# Editing a nanobody against a DnaJ domain-containing protein

The target is a DnaJ domain-containing protein from unclassified Endozoicomonas.

Target sequence: MTHIAQLLERYNRLLIDPNLSDFKIQGIPGRDEFRKKYKKLVLRIHPDKAGKDKEELFKTIFPICEELMEKL

Starting nanobody, numbered sequentially along the chain: QVQLQESGGGLVQAGGSLRLSCAASGNFFRPLETGWYRQAPGKERELVAGIFKTGVTIYADSVKGRFTISRDNAKNTVYLQMNSLKPEDTAVYYCAVRRLGRSRPPRLLRYWGQGTQVTVSS

The predicted pose of the binder on its target:
Amino acid sequence: MTHIAQLLERYNRLLIDPNLSDFKIQGIPGRDEFRKKYKKLVLRIHPDKAGKDKEELFKTIFPICEELMEKL
Amino acid sequence: QVQLQESGGGLVQAGGSLRLSCAASGNFFRPLETGWYRQAPGKERELVAGIFKTGVTIYADSVKGRFTISRDNAKNTVYLQMNSLKPEDTAVYYCAVRRLGRSRPPRLLRYWGQGTQVTVSS
């Protein structure tokens, strides 16, 4: 399993909330495709917009998303 | 020992423009996010714009299309270009950065600047 595929698997595993299921990714996306999804996800879970309930998700998934942006 | 310095605030007429700068020193190299926040009198501080380490940007709905956040990594500086200013944009504008701490589990650490006043007259 490639490093990118491992990152995506971790990314998907963190999206437990059913209201965030649309952000799950199957396969390897293009960089622009992922960038658009990442931008929308950040808006949904940013602690200063979504409140404290999403803070743990934000801090765990964000580093993975940043690495995906670098590798894709 | 960590210092953020905002600049570029002032008085401007409605429809005008201002460019805010946030210069970082110390341990702020490569934060996860740098953001601009504002607080008007009698209101809570709100996120205006953010820029992430990889260049992804976010904006509050109230400023989309008018404000642009950008970054100059060589100068360790983040900018907020504010166009088509309205009296409702009057506030103290704060720069803030976020980092992940090195503890386990890691904590989100946030550091604030002192703020710069923006006043938009009609």
């Amino acid at each position: 399993m490639t490093h990118i595929a491992q990152l995506l698997e971790r990314y998907n595993r963190l999206l437990i909330d059913p209201n965030l299921s649309d952000f799950k990714i199957q396969g390897i996306p293009g960089r622009d495709e992922f960038r658009k999804k990442y931008k929308k996800l950040v808006l949904r879970i940013h602690p200063d917009k979504a409140g404290k309930d999403k803070e743990e998700l934000f801090k765990t998934i964000f580093p993975i998303c940043e690495e995906l942006m670098e590798k894709l | 020992q960590v210092q953020l310095q905002e600049s570029g605030g002032g008085l401007v007429q409605a429809g005008g423009s201002l460019r805010l700068s946030c210069a970082a020193s110390g341990n702020f190299f490569r934060p996860l996010e740098t953001g601009w926040y504002r607080q008007a009198p009698g209101k809570e501080r709100e996120l205006v714009a953010g820029i992430f380490k990889t260049g992804v940007t976010i904006y509050a709905d109230s400023v989309k299309g008018r404000f642009t956040i950008s970054r100059d990594n060589a100068k360790n500086t983040v900018y907020l270009q504010m166009n088509s200013l309205k009296p409702e944009d009057t506030a103290v504008y704060y720069c803030a950065v976020r980092r992940l701490g090195r503890s386990r589990p890691p904590r989100l650490l946030r550091y604030w600047g002192q703020g710069t006043q923006v006043t938009v007259s009609s």

All structures and binding effects here are predictions from modelled interfaces, not measurements.

## E33D+R98G

Q: How does E33D+R98G affect complex formation?

A: It is predicted to be strongly disfavoured, so the starting design stays the parent. Binder E33 hydrogen-bonds to target H46, and R98 forms a salt bridge with target D48. Shortening both may put those partners out of reach, though the candidate yields no reliable pose.

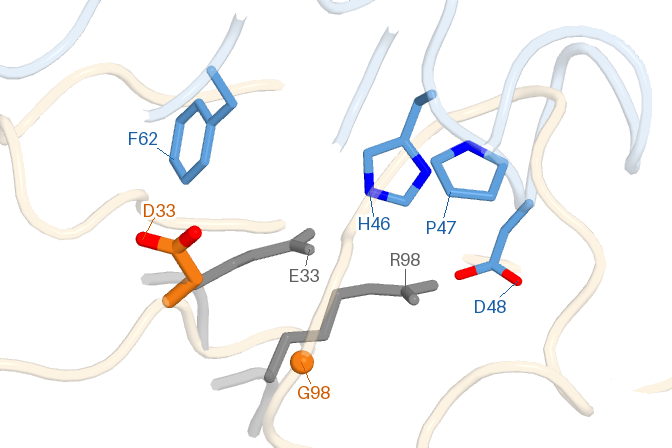
E33D+R98G overlaid on the parent's pose near H46 and D48, with old side chains gray, new ones orange and target residues blue. Throughout, dashed lines are the polar contacts of just the one model drawn; some don't hold up in repeat predictions, and the text doesn't count them.

## V56D+R98D+R110T

Q: Would V56D+R98D+R110T be an upgrade?

A: No, a large predicted downgrade, with no settled pose. Binder V56 rests against target Y38 and K39, while R98 and R110 pair with target D48. Putting charge into that packing and removing both arginines could each be costly.

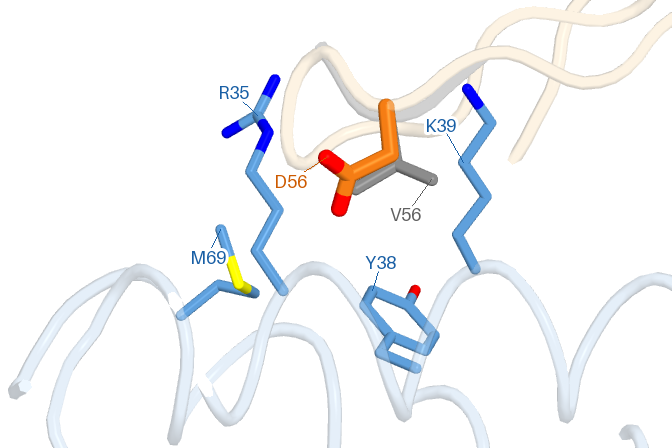
V56D overlaid on the parent's pose near target Y38 and K39.

## T54S

Q: Could T54S boost affinity?

A: Yes, binding is predicted to rise, and this candidate becomes the parent. In CDR2, serine keeps threonine's hydrogen bonds to target E66 and its packing on target M69, giving up only the packing on E66. Binder K53 gains a backbone hydrogen bond to E66, suggesting that dropping the methyl lets the loop settle better.

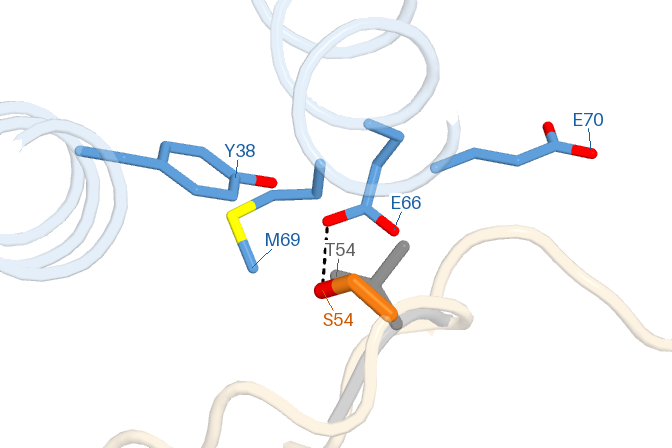
T54S beside target E66 and M69.

## V56T

Q: If we introduce V56T, should we expect improvement?

A: No, expect a steep decline. Binder V56 now lies against target Y38 and M69, and with threonine the model cannot place the binder reliably. The two side chains have similar shapes, so the likely problem is a hydroxyl where a nonpolar surface is preferred.

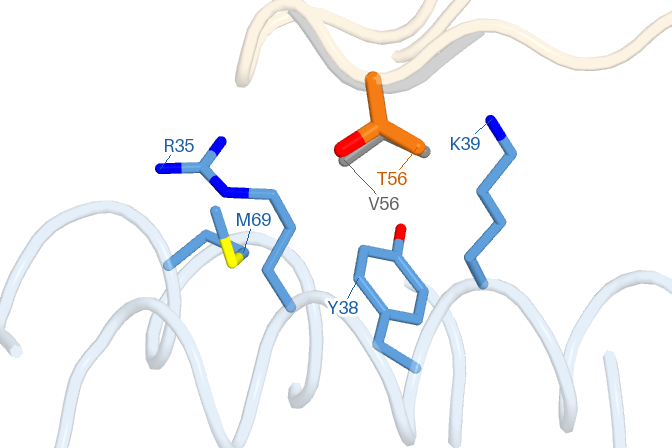
V56T overlaid on the parent's pose near target Y38 and M69.

## E33L+S54D+L100M+L108V

Q: What happens when the binder carries E33L+S54D+L100M+L108V?

A: Predicted binding deteriorates sharply, leaving no trustworthy pose. The edits disturb contacts with target H46, E66, P63 and F58, among others. Aspartate at binder position 54 could repel target E66, but these edits cannot be judged separately.

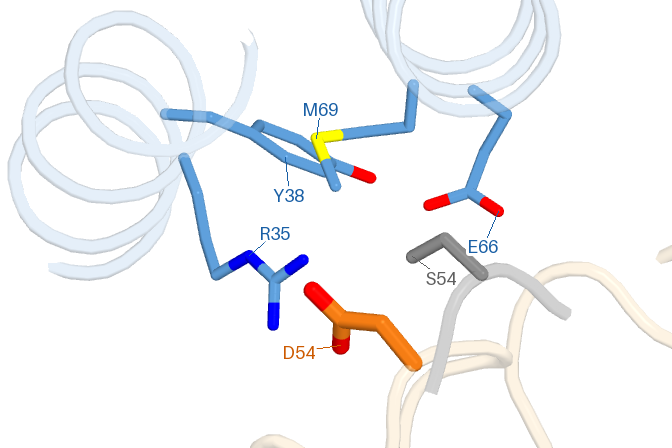
S54D near target E66 and M69.

## Y59F+R110T

Q: Does Y59F+R110T bind better or worse than the parent?

A: Worse, by prediction. Binder position 59 only grazes the target, at K49 before and L43 after. T110 cannot keep arginine's salt bridge to target D48, and binder R98 leaves target F58. The lost charge pair is the likelier cause.

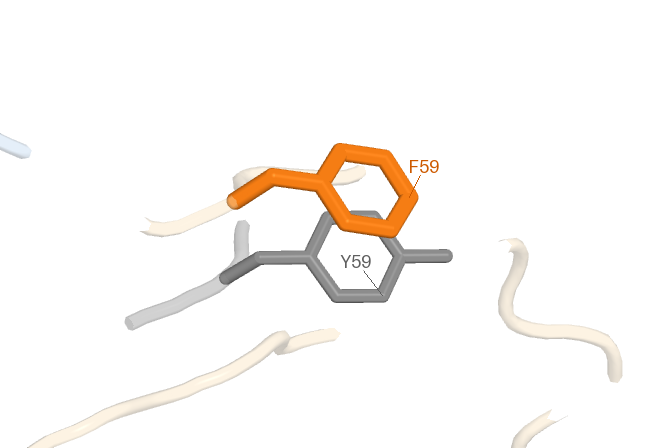
Y59F, with no target residue close enough to draw.

## E33G+L100V

Q: What does E33G+L100V do to complex formation?

A: It is predicted to be heavily disfavoured. Binder position 33 loses target H46 and F62, position 100 loses target P63, and binder R98 again leaves target F58. The smaller residues make no lasting contacts, probably leaving the interface underfilled.

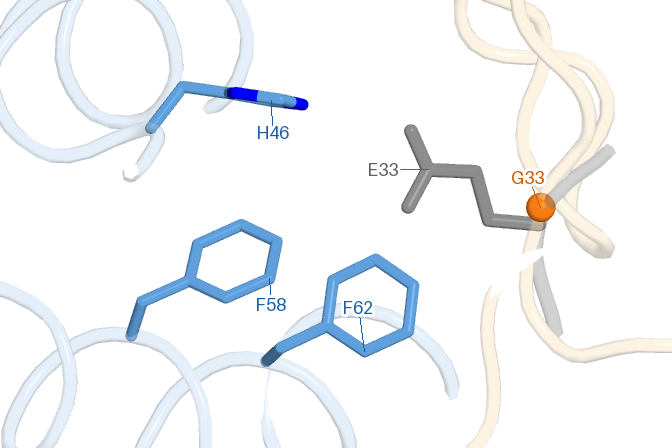
E33G near target H46 and F62.

## V56Y+Y59Q+L100G

Q: Suppose we swap in V56Y+Y59Q+L100G. Is that an upgrade?

A: No, a major predicted downgrade, without a dependable pose. Tyrosine may crowd the spot where binder V56 meets target Y38 and M69, and glycine lacks the side chain that reached target P63. Binder Y59 had little contact to lose.

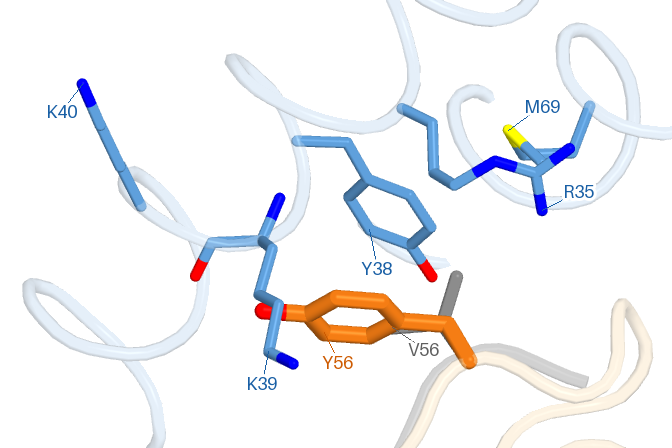
V56Y overlaid on the parent's pose near target Y38 and M69.

## L32Y+S54K

Q: Could L32Y+S54K strengthen binding?

A: No, predicted binding falls steeply, and no clear pose emerges. Binder L32 and S54 both touch target E66, with L32 also against target F62. Lysine complements glutamate in charge, but these larger side chains may not fit.

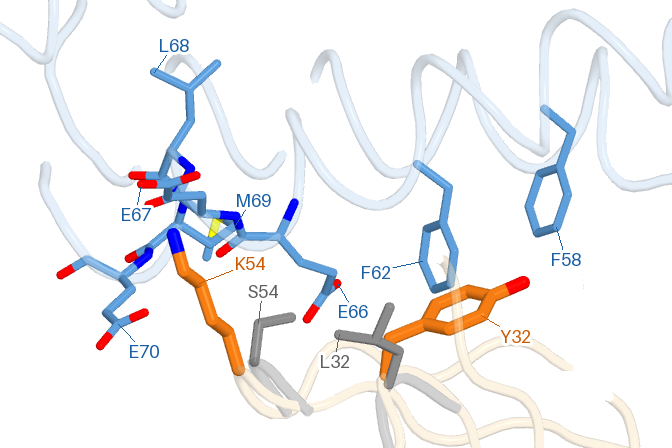
L32Y+S54K overlaid on the parent's pose near target F62, E66 and M69.

## F28I+L32V+K53R

Q: Should we expect F28I+L32V+K53R to improve the binder?

A: Yes, improvement is expected, and this becomes the parent. In CDR1, V32 keeps target F62 and trades E66 for F58, a fitting partner for a nonpolar side chain. Binder R53 adds packing on E66 to its backbone bond, while position 28 makes no lasting contact either way. Binder F52 also gains F58, as R98 moves from there to target P47. The credit belongs to the set.

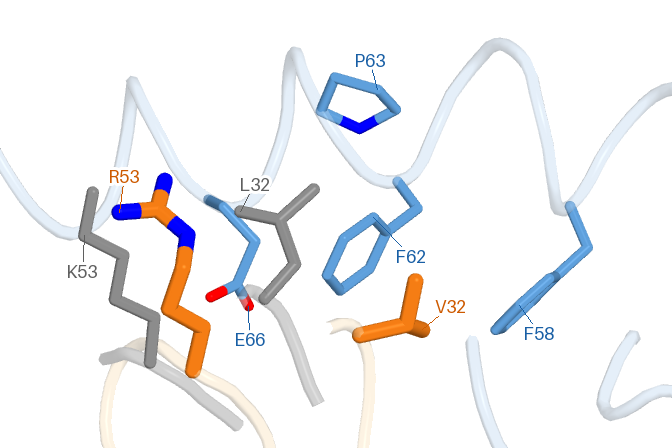
L32V and K53R near target F58, F62 and E66.

## S54I+P106D

Q: What happens to binding with S54I+P106D?

A: It is predicted to deteriorate, and the pose shifts. Lacking a hydroxyl, binder I54 leaves target E66 and M69 for Y38 and K39, and binder R53 loses its bond to E66. In CDR3, D106 gives up proline's backbone bond to target K59 and only brushes P63. The new contacts apparently do not compensate.

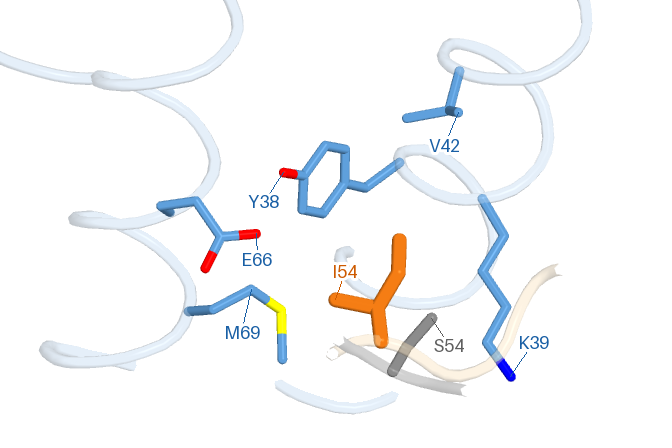
S54I near target Y38, K39 and E66, with the old binder overlaid on the new pose.

## P31D+F52M+R107P+R110Y

Q: Is P31D+F52M+R107P+R110Y better or worse than the parent?

A: Far worse in predicted binding. Binder M52 keeps phenylalanine's packing on target V42, F58 and F62, and positions 31 and 107 stay marginal. Y110 reduces the salt bridge with target D48 to a hydrogen bond, and binder R53 loses its bond to target E66. Those losses may outweigh a new hydrogen bond from binder R98 to target H46.

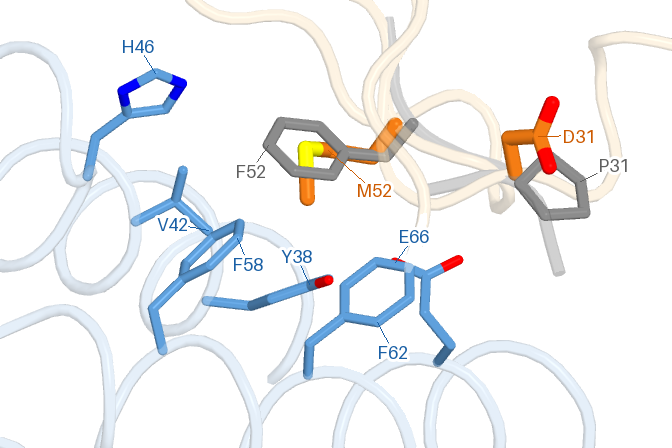
F52M and P31D near target V42, F58 and F62.

## P31R+F52P+S54Y+P106I

Q: How does complex formation respond to P31R+F52P+S54Y+P106I?

A: It is predicted to be strongly disfavoured, with no credible pose. Proline could distort CDR2 where binder F52 meets target V42, F58 and F62, while tyrosine may crowd target E66. Replacing the prolines at 31 and 106 may also reshape their loops.

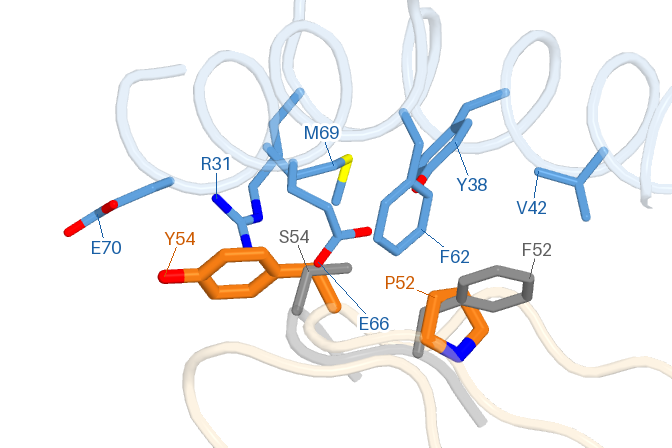
S54Y and F52P near target V42, F62 and E66.

## V32L+R53Y+S54L+G101P

Q: Would V32L+R53Y+S54L+G101P count as an upgrade?

A: No, a large predicted downgrade. Binder L32 keeps the same partners, P101 stays off the target, and L100 picks up target P63. But Y53 and L54 lose the hydrogen bonds to target E66, which L54's remaining packing on target M69 probably cannot replace.

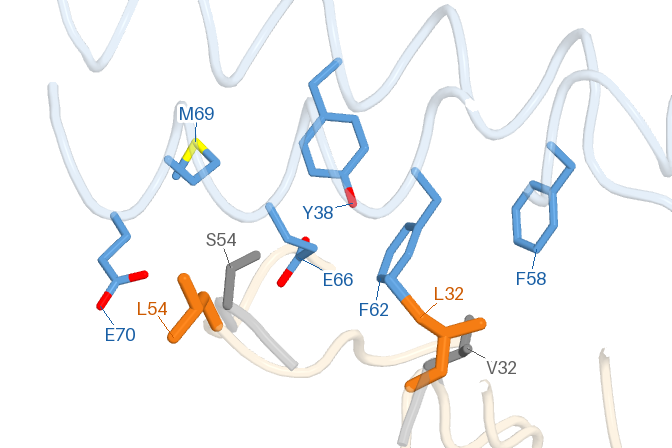
S54L and V32L near target F62, E66 and M69.

## E33L+F52L+S103G+R107S

Q: Could E33L+F52L+S103G+R107S raise affinity?

A: Yes, predicted binding rises, giving a new parent. Binder L33 loses glutamate's hydrogen bond to target H46, and L52 leaves target V42, F58 and F62 for Y38. Positions 103 and 107 have little or no contact either way. Binder L108 gains target P47, but R98 loses it, L47 leaves H46, and R53 loses its bond to target E66. These contacts do not explain the gain.

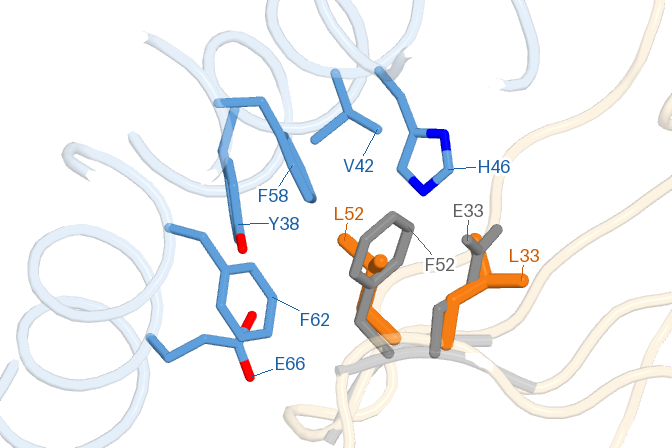
F52L and E33L near target Y38, H46 and F62.

## R98E+R110K

Q: If we introduce R98E+R110K, should the binder improve?

A: Yes, improvement is expected, and the pair is carried forward. Binder K110 keeps the salt bridge to target D48. E98 gives up its own and sits near that like charge, but packs on and hydrogen-bonds to target H46, much as E33 once did. Binder R53 gains a salt bridge with target E66, and L52 reaches target F62. One positive partner may be enough for D48.

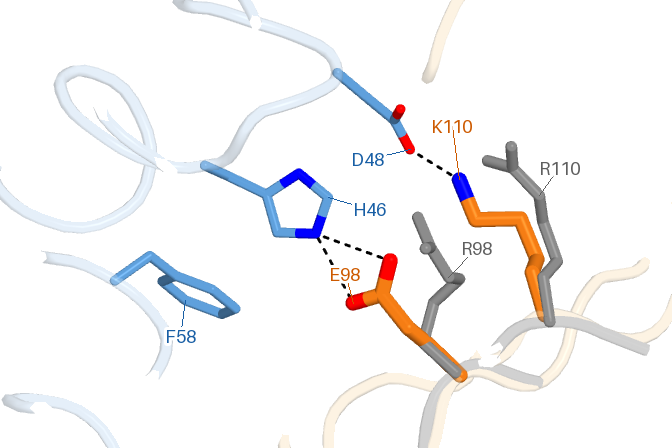
R98E+R110K near target H46 and D48.

## T57S+P106D

Q: What happens to binding when we add T57S+P106D?

A: It is predicted to deteriorate, so the parent stays. Binder position 57 still only skims target K39, and D106 keeps the backbone bond to target K59 without forming a salt bridge. Binder L52 gains target V42, but R53 loses its packing and salt bridge with target E66, a plausible indirect cost.

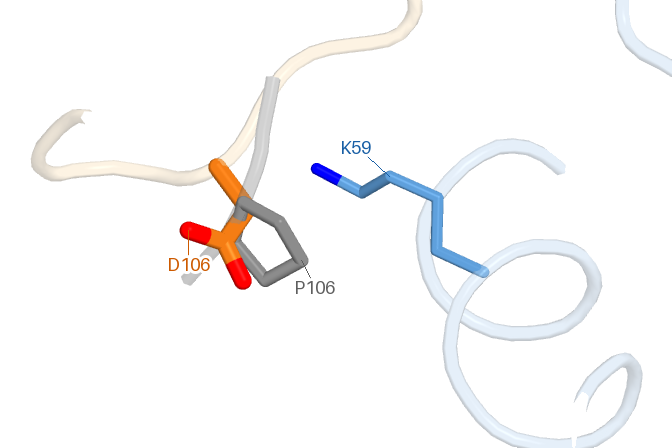
P106D beside target K59.

## What the target wants

The best design carries F28I+L32V+E33L+F52L+K53R+T54S+R98E+S103G+R107S+R110K. It has a confidently modelled interface and is predicted to bind far better than the start.

Final sequence: QVQLQESGGGLVQAGGSLRLSCAASGNIFRPVLTGWYRQAPGKERELVAGILRSGVTIYADSVKGRFTISRDNAKNTVYLQMNSLKPEDTAVYYCAVERLGRGRPPSLLKYWGQGTQVTVSS

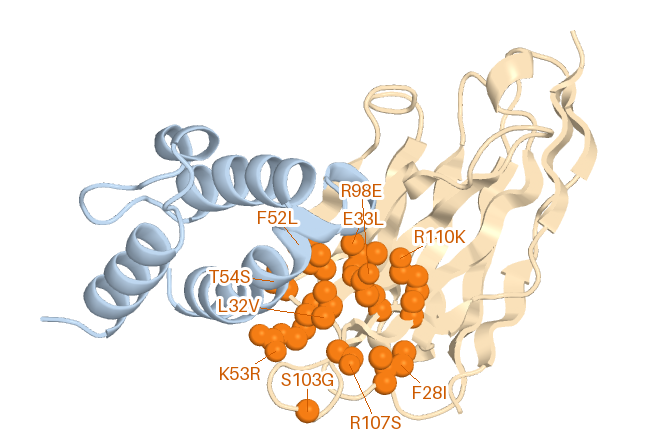
The final complex, with the target pale blue, the binder pale orange and side chains that differ from the start as orange spheres.

The predictions favour polar partners for two acidic target residues. E66 takes hydrogen bonds from a small serine at binder position 54 and a salt bridge from R53. D48 takes a positive side chain at binder position 110 and a hydrogen bond from framework Y37. Nearby, binder E98 serves target H46.

Elsewhere they favour mid-sized nonpolar side chains. Binder V32, L52 and L108 cover the target's aromatic Y38, F58 and F62, while V56 meets Y38, K39 and M69, and I58 meets V42 and L43. Binder P106 holds target K59 through a backbone bond.

They argue against polarity at binder position 56, where even threonine alone is very costly. Bulk or charge at 54, a neutral residue at 110 and replacement of P106 also look best avoided, though each appears only alongside other edits.